# Fitting a helical minibinder to a DUF4332 domain

A histidine projected from a helix at the binding site, with a lysine, a glutamate and an arginine nearby. This polar surface belonged to the target, a DUF4332 domain-containing protein from a Chloroflexaceae bacterium.

Target sequence: MDYPIGEVYGVDGEMKAQLLEMGITTTYQLLERVMDGTSHRALAEQLNVPVSQITSWVNRADLMRLNGVGREMANLLEEGGVDSCKELQHRVAANLQAKLKEINNAQKIAHHAPTVTQVQSWIEQAKKLAAN

The starting minibinder had 90 residues and faced the site with its second and third helices.

Starting sequence: SAAELRREARRYARRVRAIIERYPDDAEGLRDALRELRYEFIDRVESRFPYRESDRALRRFQDIVYAVDEAEDLAEARRSVREHAEELAQ

Modelled complex:
């Protein structure tokens, strides 16, 4: 799914405005611009932010490609240690779901924790993306 | 069990240290090799251990990969990866 760039958790205020001015208006445009670690550092320098912040935005945008993963679910996945679709395909749905539920109960990142069926769907989608 | 996971984590920490030695001058090669090893570690651990046993090790391996991205130069990256590998082995 392609989202307005402001849907990415942590992209707001002046940083959002700077991204828009650079022509990065959607999550797919962000992913195209920062295809490797070199482009993460270049963007971080342009925005005067830590590289880790760019990496977090890219991680969330990558996860948001999955149908059913929006702002809240991408944030929850990253809090659960899932930082990409490539990483997600290696997870076991029941294990990951149990972890995400515990995190969400403690931190209230999303209105509802995902179900095991939803997590399994995301894992299958991630595997299809990695095949390309 | 926790003991079995700890043995796996120690085995992978040794492999991380071997990768450091393989890439003395190549930051991108180091990063890519550690990311691939991380995926192998996740496959190995997720199929055998519940998340309560494995979460700490998975996060520590994530820190190893991020140490390369966050370092200012390759020397610091190699030092930081080595330090995080020690933490993974604990």
């Amino acid at each position: 799914m392609d989202y307005p760039i402001g849907e990415v958790y942590g992209v707001d205020g002046e940083m959002k405005a700077q991204l828009l001015e650079m022509g990065i208006t959607t999550t797919y445009q962000l992913l195209e611009r920062v295809m490797d670690g070199t482009s993460h550092r270049a963007l971080a320098e342009q925005l005067n932010v830590p590289v880790s912040q760019i990496t977090s935005w890219v991680n969330r945008a990558d996860l948001m490609r999955l149908n059913g993963v929006g702002r809240e679910m991408a944030n929850l996945l990253e809090e659960g240690g899932v930082d990409s679709c490539k990483e997600l395909q290696h997870r076991v749905a029941a294990n990951l779901q149990a972890k995400l539920k515990e995190i969400n109960n403690a931190q209230k990142i999303a209105h509802h924790a995902p179900t095991v069926t939803q997590v399994q769907s995301w894992i299958e989608q991630a595997k299809k993306l990695a095949a390309n | 069990s926790a003991a079995e996971l700890r043995r796996e984590a120690r085995r992978y920490a040794r492999r991380v240290r071997a990768i450091i030695e393989r890439y003395p001058d190549d930051a991108e090669g180091l990063r890519d090799a550690l990311r691939e090893l991380r995926y192998e570690f996740i496959d190995r651990v997720e199929s055998r251990f519940p998340y309560r046993e494995s979460d700490r090790a998975l996060r520590r391996f994530q820190d190893i990969v991020y140490a390369v991205d966050e370092a200012e130069d390759l020397a610091e990256a190699r030092r930081s990866v080595r330090e995080h590998a020690e933490e993974l082995a604990q």

Every structure here was predicted, and every verdict on binding was computed from those models rather than measured. Each candidate was made by swapping residues in the current lead, the best design so far, and was compared with it.

## 1. Q62R and D69P

Together, Q62R and D69P left computed binding about level. On helix 3, the binder's Gln62 had hydrogen-bonded to the target's Asp83 and Gly81 backbone; arginine instead formed a salt bridge with Asp83. Position 69 only grazed the target, whether as aspartate or as proline, a residue that tends to disrupt helices. The new charge pair may simply have replaced bonds of similar value. The starting design remained the lead.

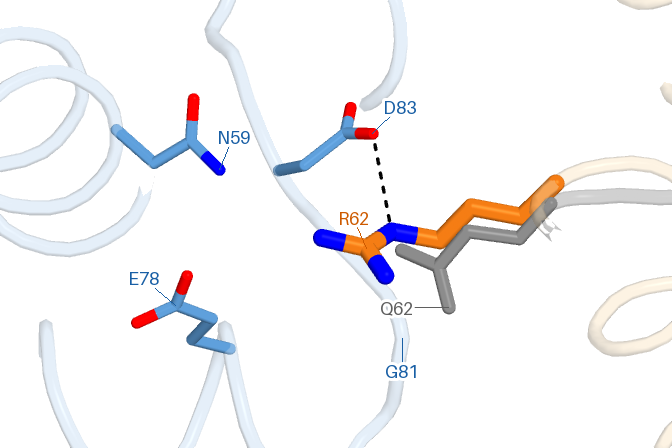
Q62R is shown near the target's Gly81 and Asp83, with the old side chain gray, the new one orange and target residues blue. Only one of the repeated predictions is pictured each time, with dashes for its possible hydrogen bonds; the text counts only contacts that most of the models share.

## 2. D43Y

The swap D43Y was predicted to weaken binding greatly. The binder's Asp43, on helix 2, had rested against the target's His90 and hydrogen-bonded to it. Tyrosine made no lasting contact, and the binder's Tyr51 also lost its bond to the target's Glu102. A short carboxylate probably suited the histidine in a way that a bulky ring could not. Asp43 was kept.

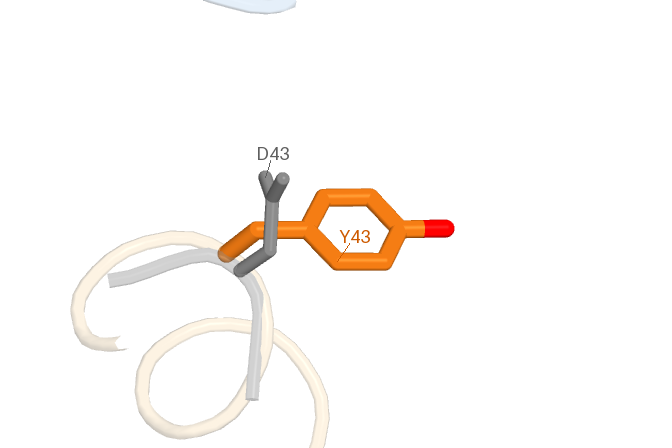
D43Y is shown with the old binder laid onto the new pose and no target residue close enough to draw.

## 3. R38K and V81I

With R38K and V81I, computed binding went up. On helix 2, the binder's Arg38 had formed salt bridges with the target's Asp83 and Glu87. Lysine retained the Glu87 bridge and hydrogen-bonded to the target's Gly81 backbone. The binder's position 81, on helix 4, stayed out of contact.

The binder also shifted, bringing its Glu28 against the target's Ser39 and His40, and its Arg31 against His40. This added patch may have outweighed contacts lost elsewhere, although neither swap could be credited alone. Both were carried into the new lead.

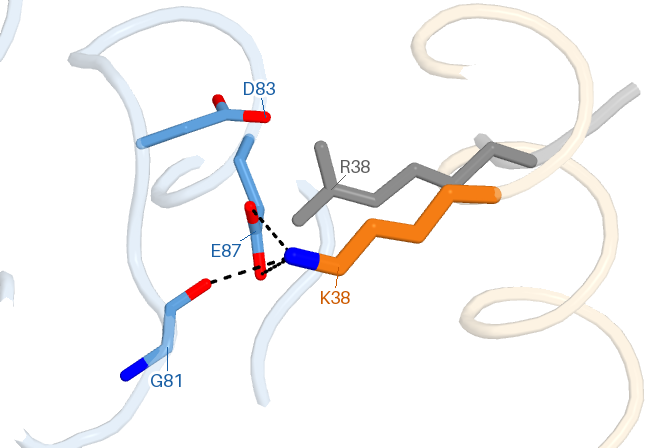
R38K is shown with the target's Gly81, Asp83 and Glu87.

## 4. E28L and Y66D

The candidate carrying E28L and Y66D was expected to be a weaker binder. Leucine at position 28 lost the glutamate's packing on the target's Ser39 and its hydrogen bond to the His40 backbone, a bond no hydrocarbon side chain can make. On helix 3, aspartate lost Tyr66's faint contact with the target's Asn59 and Glu78. Either change could have contributed, and neither was kept.

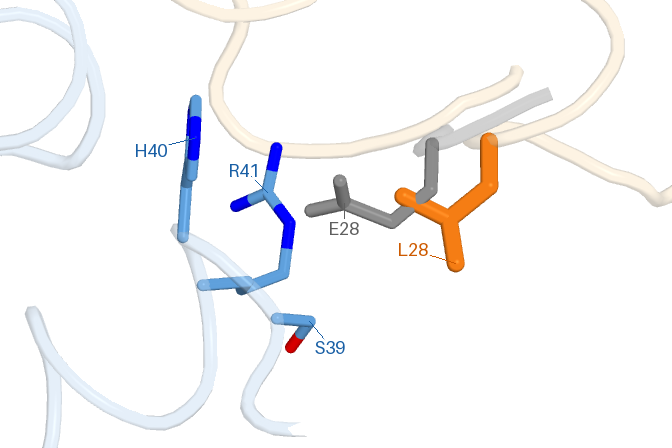
E28L is shown with the target's Ser39, His40 and Arg41.

## 5. H84Y

The calculation disfavored H84Y. Neither histidine nor tyrosine at this helix 4 position had a steady target contact. Elsewhere, the binder's Arg35 lost its hydrogen bond to the target's Asn59, while other contacts formed. Any effect was presumably indirect, and the lead kept its histidine.

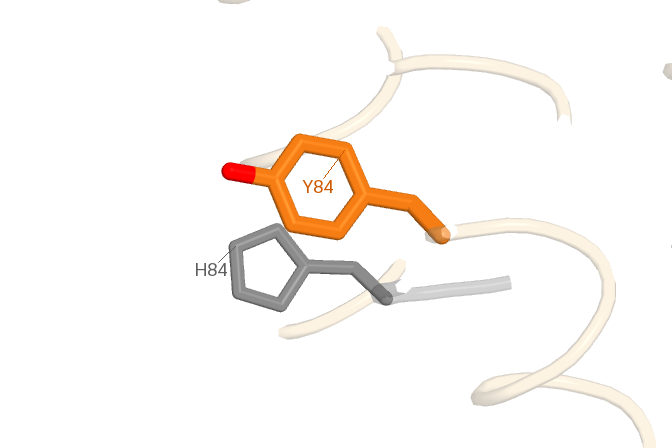
H84Y is shown with no target residue close enough to draw.

## 6. D55L and D69H

Computed binding fell sharply with D55L and D69H, and the complex could not be modelled reliably. In the lead, the binder's Asp55 formed a salt bridge with the target's Lys99. Asp69, further along helix 3, now lay against the target's Val51 and Ser52 and hydrogen-bonded to Thr55. Removing both carboxylates plausibly loosened this helix at separate points, but their shares of the loss were unknown. Both aspartates stayed.

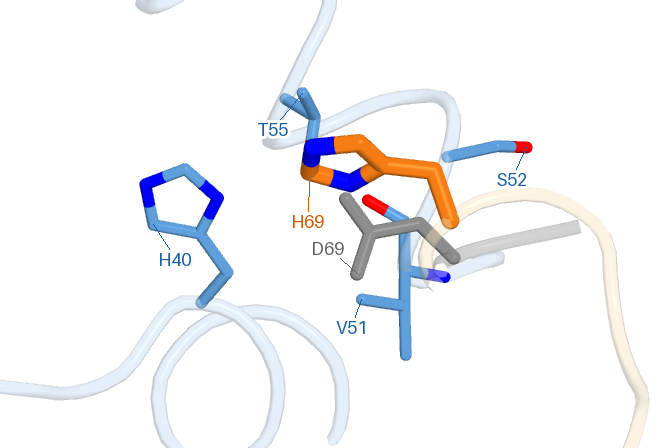
D69H is shown on the earlier design's pose, with the target's His40, Val51, Ser52 and Thr55.

## 7. E28L and E46Y

Pairing E28L with E46Y was expected to hurt binding severely. Leucine again gave up the contacts with the target's Ser39 and His40. The binder's Glu46, on helix 2, had packed against the target's Val92 and hydrogen-bonded to its backbone; tyrosine leaned on Arg91 instead. The binder moved, and its Arg31 and Arg35 lost contacts too. Ring packing apparently did not make up for the missing polar anchors, and the candidate was dropped.

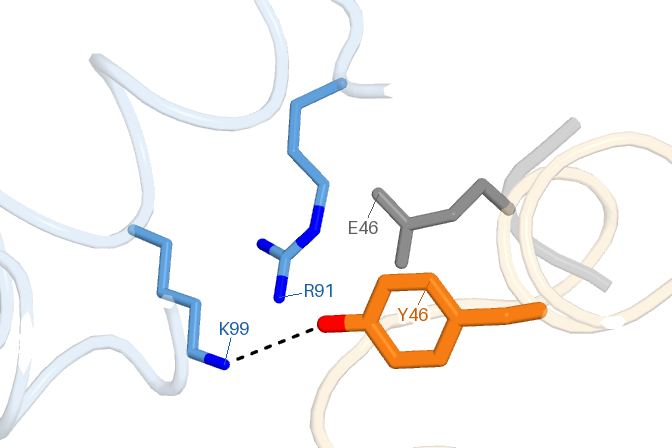
E46Y is shown near the target's Arg91 and Lys99, with the old binder laid onto the new pose.

## 8. E36D and D73Q

The swaps E36D and D73Q were predicted to weaken binding. At the binder's position 36, on helix 2, the shorter aspartate preserved the salt bridge with the target's Lys86. In the loop after helix 3, glutamine lost Asp73's marginal contact with the target's Arg41. The binder's Glu28 and Arg35 also lost hydrogen bonds, so keeping a charge pair did not preserve its surroundings. The cause was unclear, and the lead stood.

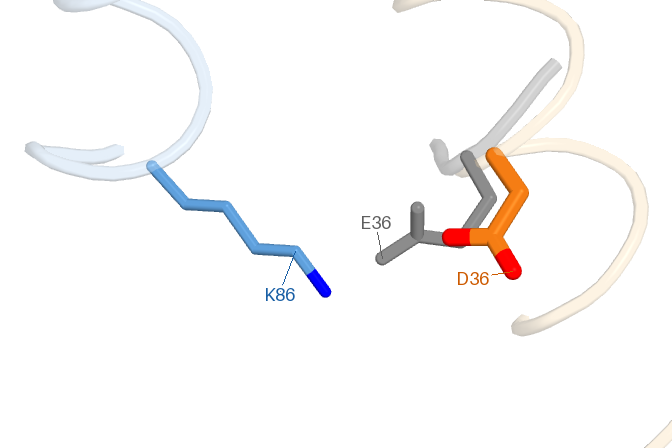
E36D is shown with the target's Lys86.

## 9. I42E and D55L

A far weaker binder was expected from I42E and D55L, with no trustworthy model of the complex. The binder's Ile42, on helix 2, had nestled against the target's Glu87, His90 and Arg91. Glutamate there would replace hydrophobic packing with a negative charge near Glu87, while leucine at 55 could not pair with the target's Lys99. Because D55L also appeared in candidate 6, the loss could not be assigned to I42E. Neither swap was kept.

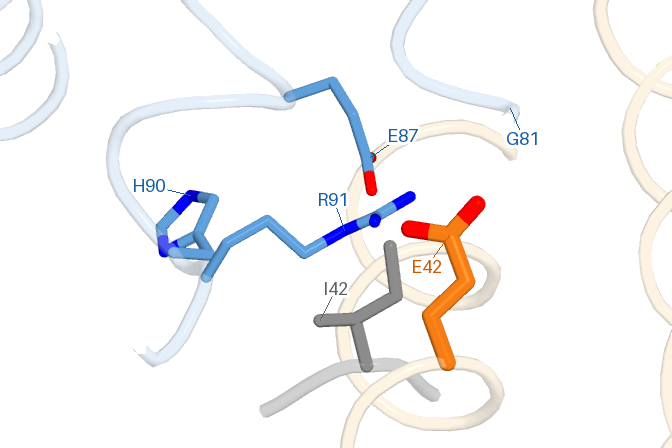
I42E is shown with the target's Gly81, Glu87, His90 and Arg91.

## 10. R35L and E46H

The combination of R35L and E46H was strongly disfavored by the calculation. On helix 2, the binder's Arg35 had formed a salt bridge with the target's Asp83 and a hydrogen bond with Asn59; leucine made neither. Histidine at 46 only brushed the target's Arg91 and, like tyrosine before it, lost the Val92 backbone bond. The binder slid, losing contacts at the target's Ser39 and His40. The original polar residues may have held it in register, and both were retained.

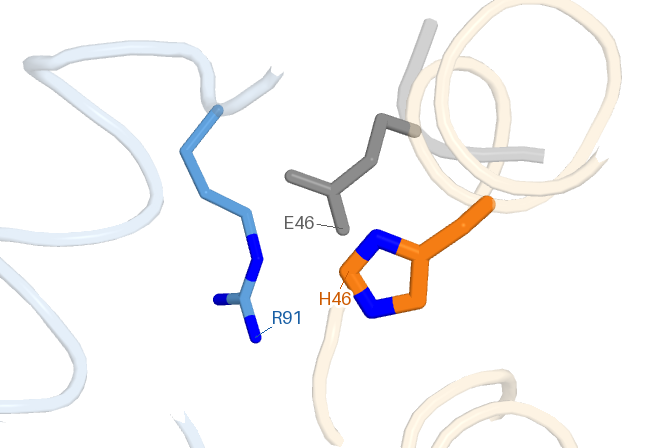
E46H is shown near the target's Arg91, with the old binder laid onto the new pose.

## 11. E36P and Y39L

After E36P and Y39L, computed binding went down steeply. Proline removed the salt bridge to the target's Lys86 and may have strained helix 2. The binder's Tyr39 had packed against the target's Asp83, Lys86, Glu87 and His90 while hydrogen-bonding to Asp83 and Ser84. Leucine preserved much of the packing but, lacking a hydroxyl, lost those bonds. The two effects could not be separated, and the candidate was set aside.

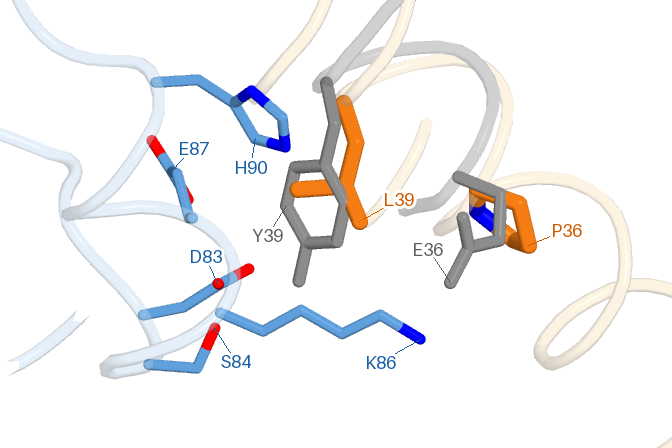
Y39L and E36P are shown with the target's Asp83, Ser84, Lys86, Glu87 and His90.

## 12. Q62A and E83R

Predicted binding scarcely moved with Q62A and E83R. The binder's Gln62 had packed on the target's Gly81, which alanine only skimmed. The charge reversal at the binder's position 83 lay on helix 4, out of contact. Together with candidate 1, this suggested that position 62 was fairly tolerant. The lead was unchanged.

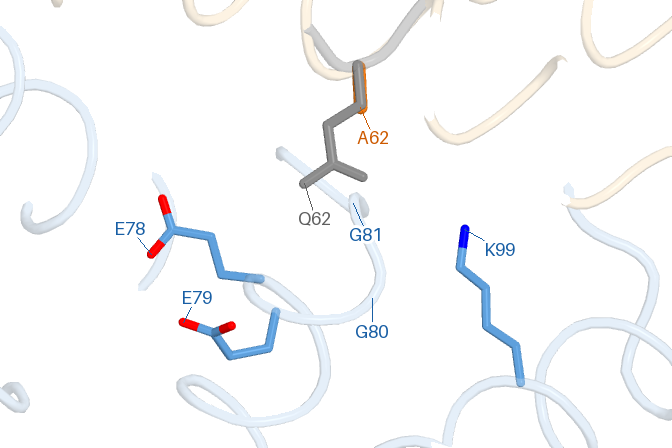
Q62A is shown with the target's Glu78, Glu79, Gly80, Gly81 and Lys99.

## 13. K38Y and E72I

The pair K38Y and E72I was expected to hurt binding. Tyrosine at 38 still packed on the target's Glu87, but offered a neutral hydrogen bond in place of lysine's salt bridge. Isoleucine at loop position 72 lost a glancing contact with the target's Arg41. The binder shifted and gave up contacts at the target's Ser39 and His40. A positive charge may have suited position 38 better, though the second swap clouded that inference. Neither was adopted.

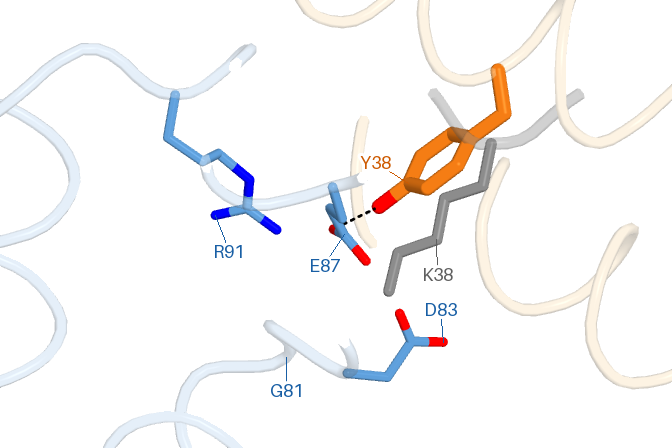
K38Y is shown with the target's Gly81, Asp83, Glu87 and Arg91.

## 14. Y66Q

On its own, Y66Q was predicted to strengthen binding. The binder's Tyr66 had only lightly touched the target's Asn59 and Glu78, and glutamine made no persistent contact, so the contacts did not explain the gain. The ring was evidently dispensable in this pose. This candidate became the current lead.

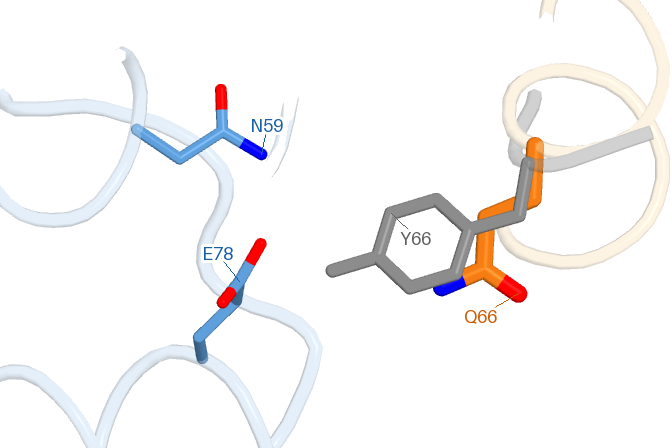
Y66Q is shown with the target's Asn59 and Glu78.

## 15. D73E and E87L

The calculation favored D73E with E87L. The longer glutamate at loop position 73 just reached the target's Arg41, while the binder's position 87, on helix 4, remained out of contact. Elsewhere, the binder's Ala27 settled against Arg41 and its Glu28 against the target's His40, although its Tyr51 left the target's Lys99. A closer fit around Arg41 may have helped, but neither swap was tested alone. Both entered the lead.

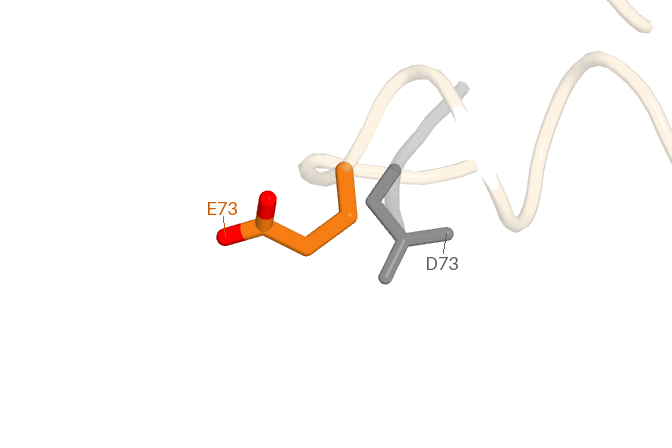
D73E is shown with no target residue close enough to draw.

## 16. A77W

Computed binding went down with A77W. The binder's Ala77, on helix 4, had sat at the fringe of the target's Arg41, and tryptophan made no steady contact. Arg41 also lost its packing against the binder's Ala27 and its salt bridge with Asp69. The large ring probably disturbed this corner of the interface, so alanine stayed.

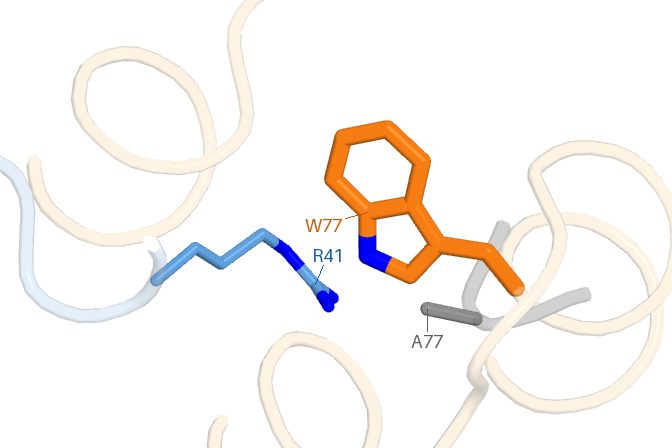
A77W is shown with the target's Arg41.

## The final design and the target's preferences

Candidate 15 was the best overall, carrying R38K, Y66Q, D73E, V81I and E87L. Its interface was modelled with confidence, and it was expected to bind far more strongly than the starting design.

Final sequence: SAAELRREARRYARRVRAIIERYPDDAEGLRDALRELKYEFIDRVESRFPYRESDRALRRFQDIVQAVDEAEELAEARRSIREHAELLAQ

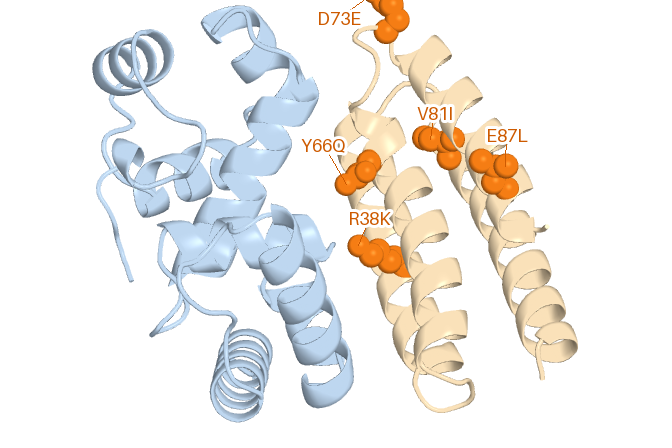
The final complex is shown with the target pale blue, the binder pale orange and side chains that differ from the start as orange spheres.

The predictions favored a binder whose second helix carried most of the interface. At its center, a short acid at 43 met the target's His90, with hydrophobic Ile42 beside it and Tyr39 supplying both packing and hydrogen bonds. Positive side chains at 35 and 38 matched the target's Asp83 and Glu87, and an acid at 36 matched Lys86. Glutamates at 28 and 46 reached the target's backbone at His40 and Val92. On helix 3, aspartates at 55 and 69 paired with the target's Lys99 and Arg41. Apart from Asp43, these preferences rested on modelled contacts and paired swaps.

At the margins, the calculations tolerated changes at binder position 62 and preferred glutamine to tyrosine at 66. They disfavored larger aromatic residues at 43, 77 and 84, and candidates that traded polar anchors for leucine or a ring. Above all, they favored keeping the matched charges and hydrogen bonds around His90 while extending the fit to the target's Ser39, His40 and Arg41.